User: My nanobody covers a patch of strands and an adjoining helix on an ASCH domain-containing protein from Enterobacterales.

Target: MQQLTLVPRLMPAVRSGEKTSTIRWQEGDITMGPLRLVNQHDETDAVIVWVTQVDTLRLSEVAATLGKQEEWPDEVLLEGMREHYPEIRLSSEVQLITHLTPAETLQKLTKQ

Starting binder: EVQLVESGGGLVQAGGSLRLSCVASGITHGLLFMAWYRQPPGNERDWVATILDENTKYADSVKGRFTVSRDNAKNTLYLQMNSLEPEDTATYYCWDFESEIWGQGTLVTVSS

Computed backbone of the complex, before any changes:
Amino acid sequence: MQQLTLVPRLMPAVRSGEKTSTIRWQEGDITMGPLRLVNQHDETDAVIVWVTQVDTLRLSEVAATLGKQEEWPDEVLLEGMREHYPEIRLSSEVQLITHLTPAETLQKLTKQ
Amino acid sequence: EVQLVESGGGLVQAGGSLRLSCVASGITHGLLFMAWYRQPPGNERDWVATILDENTKYADSVKGRFTVSRDNAKNTLYLQMNSLEPEDTATYYCWDFESEIWGQGTLVTVSS
């Protein structure tokens, strides 16, 4: 199963379904289907979500794509991304990975 | 080498209760995404319940009577079965979605 690490402070938002996307830079290909999101400091702390869409776009375009222009002005987005990617720029091409909530993922994988 | 071992099956009268256990070994990803299935004598294996992190889903035939739970400290998945009916007679299996491994099964017989 494909996996990505996640900062510990974001694990609760993914579990609750508040967070349904992640932005990655230079981390290899993620495909539609199941994805394991793993706490970067605790590999036993993880959640499985279903990836529904993967977009390649400039970091500067992500907030508008998600309808979060008021929440994520450029400086806030850039500062957040530089926590993991010190050299990232607003012009950097990123993958925007959209996924179901854990509850929705359970429903999708138990449809039969 | 992932291994799942079910236990707790046996003979019980209708209306009774049983608690099944599934002890996992060799699993490094935890018991994040697990299921219970059952195979009635001479029939196909049927889905019973699934747990994904903190989310659960049940087959309609067991909803309200069966509860799936997990104890990560003991590496054990549980199925609490209440108000048992003769139609619940089956071999019960646990399944791990990430490793795609089945347990060997435990027999539950519900007598009228």

What holds them together?

Reply: The binder's CDR1 and CDR3 loops meet the strands around target Arg36 and Ile48, while CDR2 lies along the helix from Pro102 to Thr110. Numbering is sequential along each chain, not an antibody scheme. Every structure, gain, loss and tie here is computed rather than measured. Each round starts from the best design so far, the template.

User: Binder Glu54 grazes target Arg15. Briefly, how does E54D change binding?

Reply: It leaves predicted binding about as is, so the template stays. Asp54 also just brushes Arg15, suggesting a peripheral position.

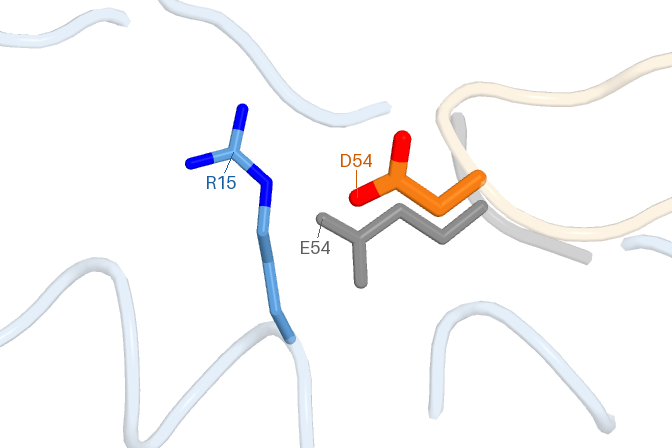
E54D beside target Arg15, with the old side chain gray, the new one orange and target residues blue. Throughout, dashed lines are the polar contacts of just the one model drawn; the text goes by what most predictions agree on, which may be fewer bonds.

User: Binder Thr50 touches target Leu106 and Thr110; binder Leu52 touches target Ile48, Thr105 and Leu106. True or false: T50I+L52K costs binding.

Reply: True, predicted binding falls sharply, and no reliable pose emerges. Burying lysine's charge among hydrophobic residues may be responsible, but the mutations aren't separated.

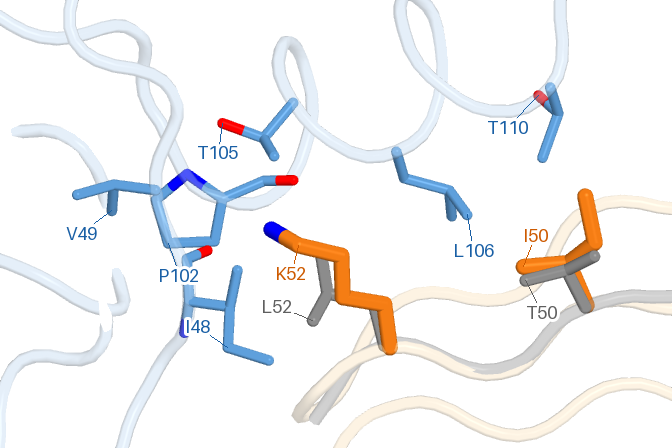
T50I+L52K laid onto the earlier pose, near target Ile48, Thr105, Leu106 and Thr110.

User: Binder Asp53 forms a salt bridge with target Arg15. Would D53N be preferred over the template?

Reply: Yes, it is predicted to bind better and becomes the template. Asn53 trades the bridge for a hydrogen bond to target Ile48's backbone and packing against Val47, Ile48 and Pro102. An amide can donate hydrogen bonds, which probably suits this strand.

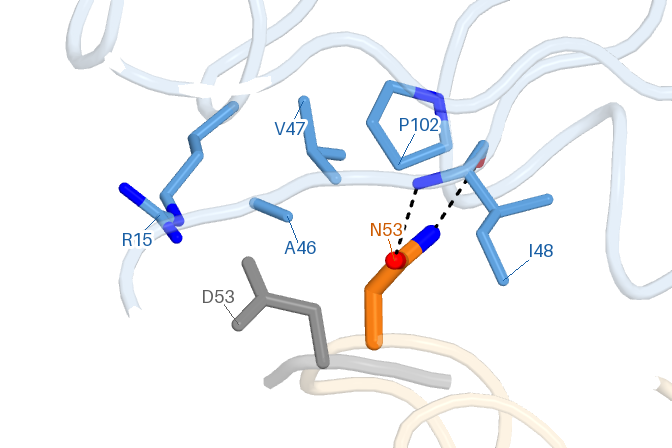
D53N among target Arg15, Val47, Ile48 and Pro102.

User: If we introduce L52M, where the binder's leucine meets target Ile48, Thr105 and Leu106, should we expect improvement?

Reply: No, expect a steep decline. The binder's placement becomes uncertain; perhaps flexible methionine cannot reproduce leucine's branched shape.

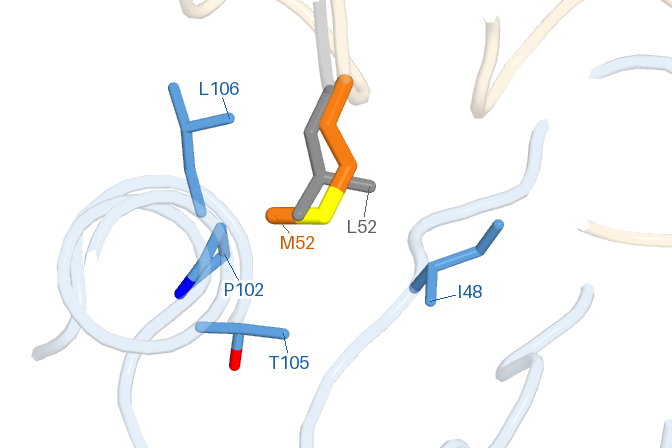
L52M near target Ile48, Pro102, Thr105 and Leu106.

User: Binder Tyr58 skims target Gln112. What does changing it alongside that leucine, as L52M+Y58R, do?

Reply: It greatly erodes predicted binding, leaving no dependable pose. L52M does that alone, so this round says little about Y58R.

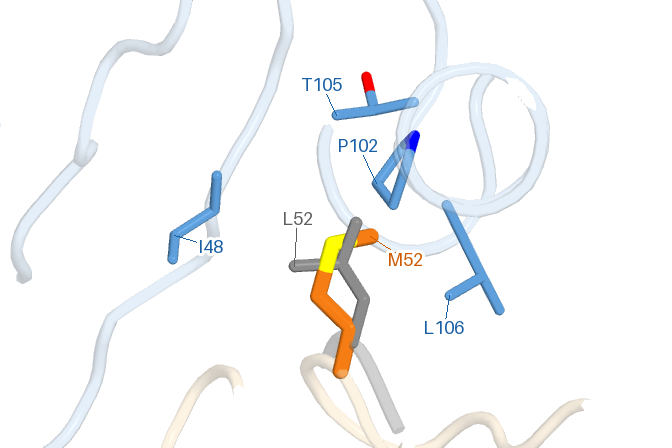
L52M, from L52M+Y58R, near target Ile48, Thr105 and Leu106.

User: Binder Asn53 bonds to target Ile48's backbone and touches Val47 and Pro102. True or false: N53Y costs binding.

Reply: True, the predicted loss is large. No convincing pose remains, possibly because the ring is too bulky beside the strand.

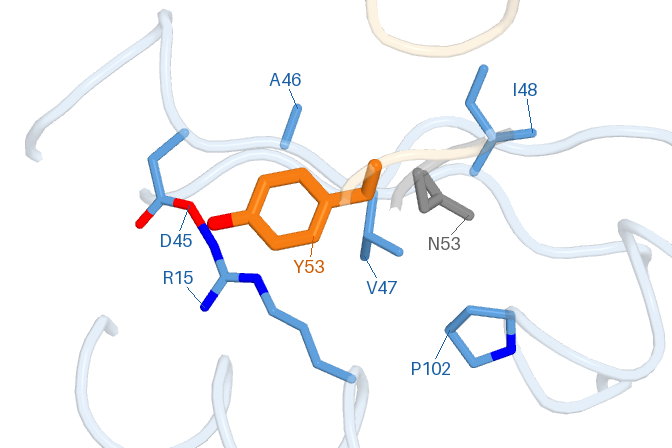
N53Y near target Arg15, Val47, Ile48 and Pro102.

User: Would Y58F, at the binder tyrosine skimming target Gln112, be preferred?

Reply: No, neither is predicted to bind better, so Tyr58 stays. Phe58 makes no consistent contact, suggesting the hydroxyl adds little.

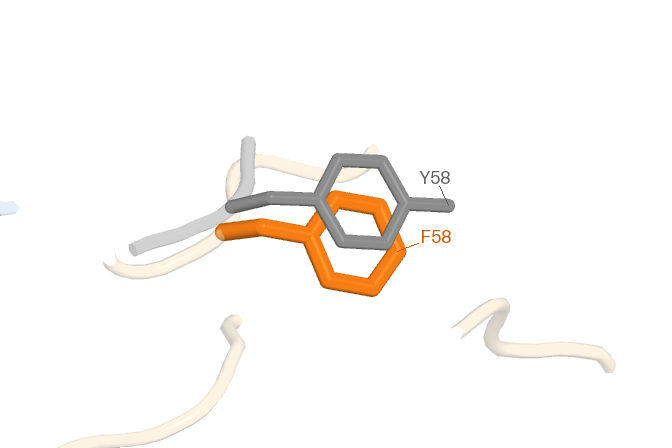
Y58F, with no target residue close enough to draw.

User: Should we expect improvement from T50R, where the binder's threonine rests against target Leu106 and Thr110?

Reply: No, expect much weaker binding, with no settled pose. Long, charged arginine probably lacks room against the helix.

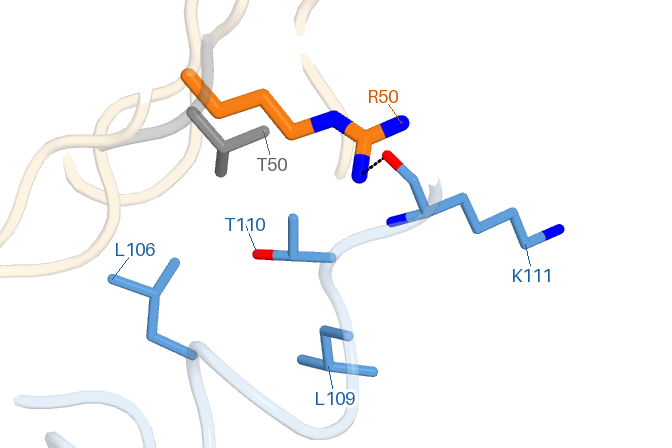
T50R near target Leu106, Leu109 and Thr110.

User: Binder Phe33 contacts target Ile48 and Leu109, and binder Asn55 contacts target Ala103. How does F33L+N55L change binding?

Reply: It boosts predicted binding, and both mutations join the template. Leu33 keeps the same partners, while Leu55 covers target Pro102 as well as Ala103. Binder Leu32 also gains target Arg36, and binder Phe97 gains target Met1 and Pro34. Broader nonpolar packing may explain it, though neither mutation can be credited alone.

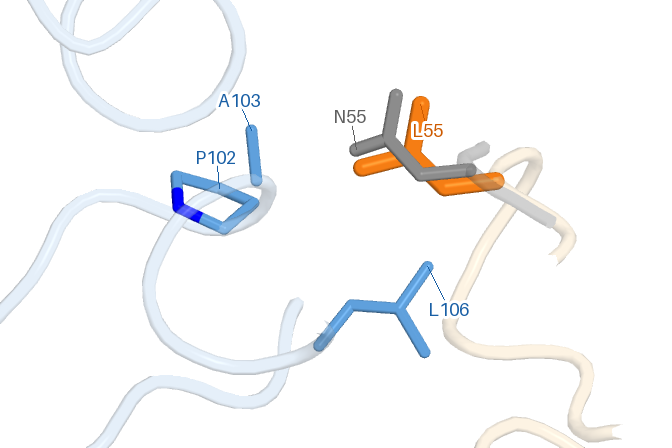
N55L near target Pro102, Ala103 and Leu106.

User: True or false: L52F, at the binder leucine between target Ile48 and Leu106, costs binding.

Reply: True, modelled binding drops heavily, and the pose is unresolved. With methionine also disfavored, this spot seems to need leucine's shape as well as its greasiness.

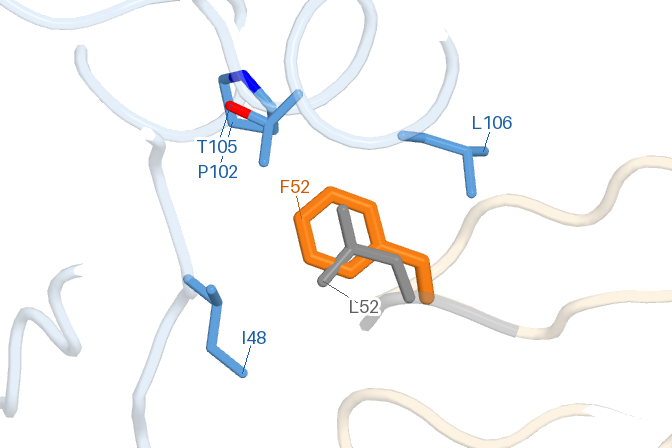
L52F near target Ile48, Pro102, Thr105 and Leu106.

User: Binder Leu33 touches target Ile48 and Leu109. Binder Glu98 touches target Met1 and Ile48 and forms a salt bridge with Arg36. Would L33I+E98D be preferred?

Reply: No, the template is predicted to bind better. Ile33 retains its partners, but Asp98 keeps only Met1. The shorter acid probably cannot reach Arg36, although L33I may contribute too.

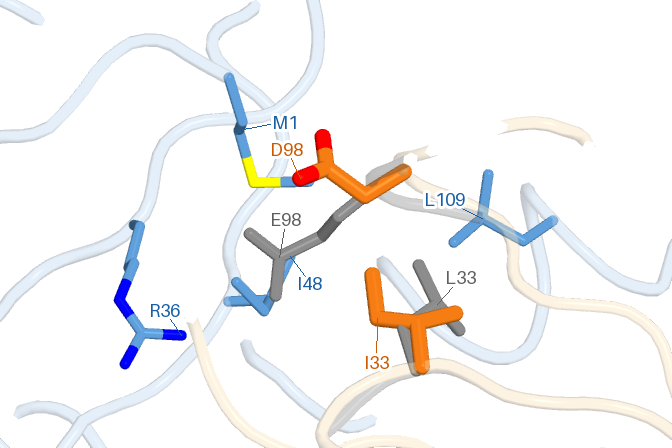
L33I+E98D near target Met1, Arg36, Ile48 and Leu109.

User: Binder Leu55 covers target Pro102 and Ala103, and binder Leu33 still meets target Ile48 and Leu109. Should L33F+L55Y bring improvement?

Reply: No, expect a large decline. Both positions keep their partners, and Tyr55 adds a hydrogen bond to target Arg15's backbone. However, binder Leu32 and Phe97 lose their recently gained contacts, so the larger rings may shift how the binder sits.

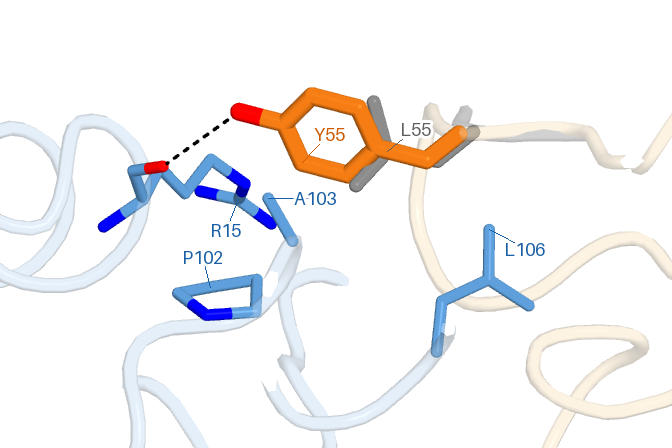
L55Y near target Arg15, Pro102 and Ala103.

User: Binder Leu32 lies against target Arg36, Ala46 and Ile48. What does L32P do?

Reply: It strengthens predicted binding and enters the template. Pro32 sits on target Ala46, Val47 and Ile48. The backbone hydrogen bond to target Arg36 passes from binder His29 to Gly30, and binder Trp47 and Leu52 gain target Gln112 and Pro102, respectively. Proline may stiffen CDR1 favorably, even though binder Leu33 loses target Leu109 and binder Asn53 loses its bond to Ile48.

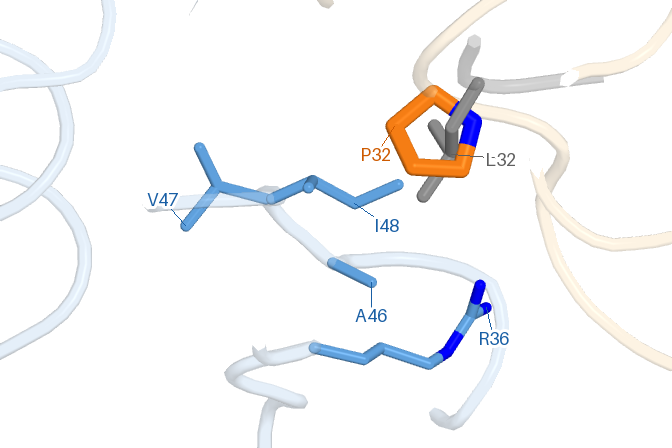
L32P near target Arg36, Ala46, Val47 and Ile48.

User: Binder Thr28 brushes target Glu43 and Thr44, while binder Leu33 now touches target Ile48. True or false: T28V+L33I costs binding.

Reply: True, a large loss is predicted. Val28 grazes Glu43 and Ile33 adds target Leu109, but binder Pro32, Trp47 and Leu52 lose target Ala46, Gln112 and Ile48, respectively. Isoleucine's branching near the backbone might disturb the fit, but neither round containing L33I isolates it.

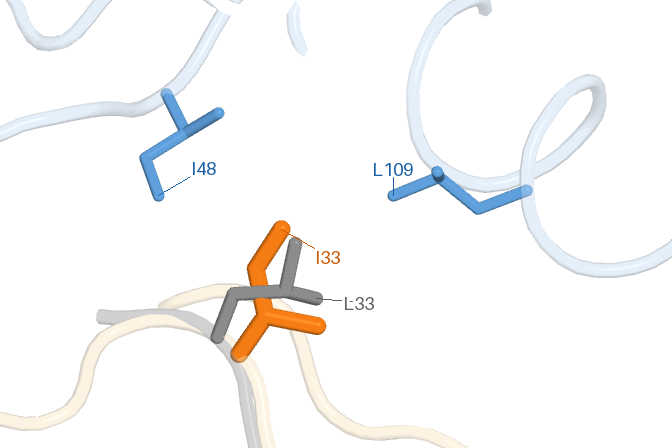
L33I near target Ile48 and Leu109.

User: Binder Lys57 lies along target Leu106 and hydrogen-bonds to Gln107 and Thr110. Would K57L be preferred?

Reply: No, the template is predicted to bind far better. The variant has no trustworthy pose, plausibly because leucine's side chain cannot supply those hydrogen bonds.

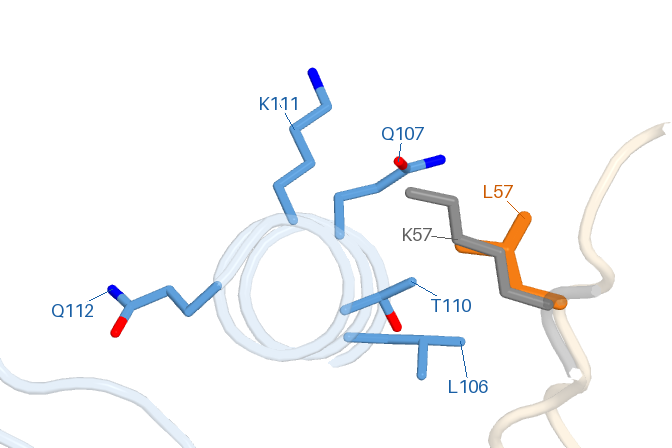
K57L near target Leu106, Gln107 and Thr110.

User: Binder Asn53 now bonds to target Ala46's backbone and touches Val47. If we introduce N53R, should the binder improve?

Reply: No, expect a decline. Arg53 keeps those contacts and gains a salt bridge to target Asp45, but presses against the target's positive Arg15. Repulsion may outweigh the bridge; binder Lys57 also loses its bond to target Thr110's backbone.

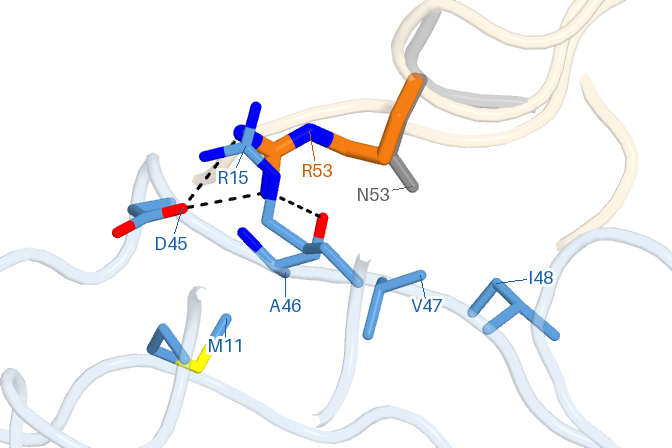
N53R near target Arg15, Asp45, Ala46 and Val47.

User: Which design comes out best?

Reply: The one carrying L32P+F33L+D53N+N55L, which has a confidently modelled interface and is predicted to bind far better than the start.

Final binder: EVQLVESGGGLVQAGGSLRLSCVASGITHGLPLMAWYRQPPGNERDWVATILNELTKYADSVKGRFTVSRDNAKNTLYLQMNSLEPEDTATYYCWDFESEIWGQGTLVTVSS

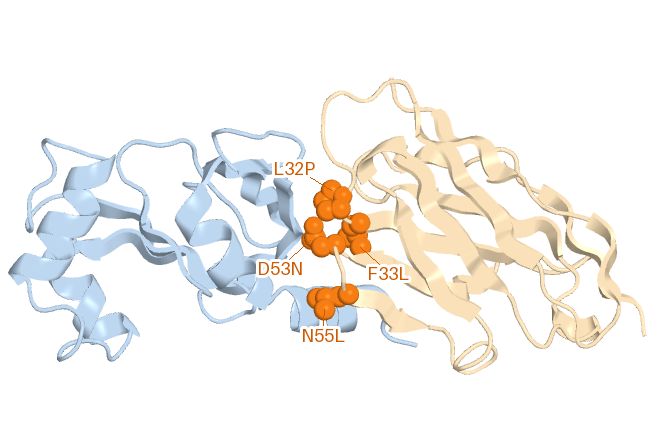
The final complex, with the target pale blue, the binder pale orange and the changed side chains as orange spheres.

User: What does this target want from a binder?

Reply: The predictions favor closely fitted nonpolar side chains bordered by well-placed polar ones. Against the target's strands, they favor binder Pro32, a neutral hydrogen-bonding Asn53, and Glu98, long enough to pair with target Arg36. Binder Leu52 spans target Ile48 and the helix, where small Thr50 and hydrogen-bonding Lys57 complete the binder's grip. Leucines at binder positions 33 and 55 are favored as a pair, while 54 and 58 seem indifferent to conservative changes.

They argue against replacing binder Leu52, even with methionine or phenylalanine, putting bulky or positive side chains at 50 or 53, and removing the polar tip of Lys57. Isoleucine at 33, aromatic rings at 33 and 55, and a shorter acid at 98 also look unfavorable, though that evidence comes only from combined mutations.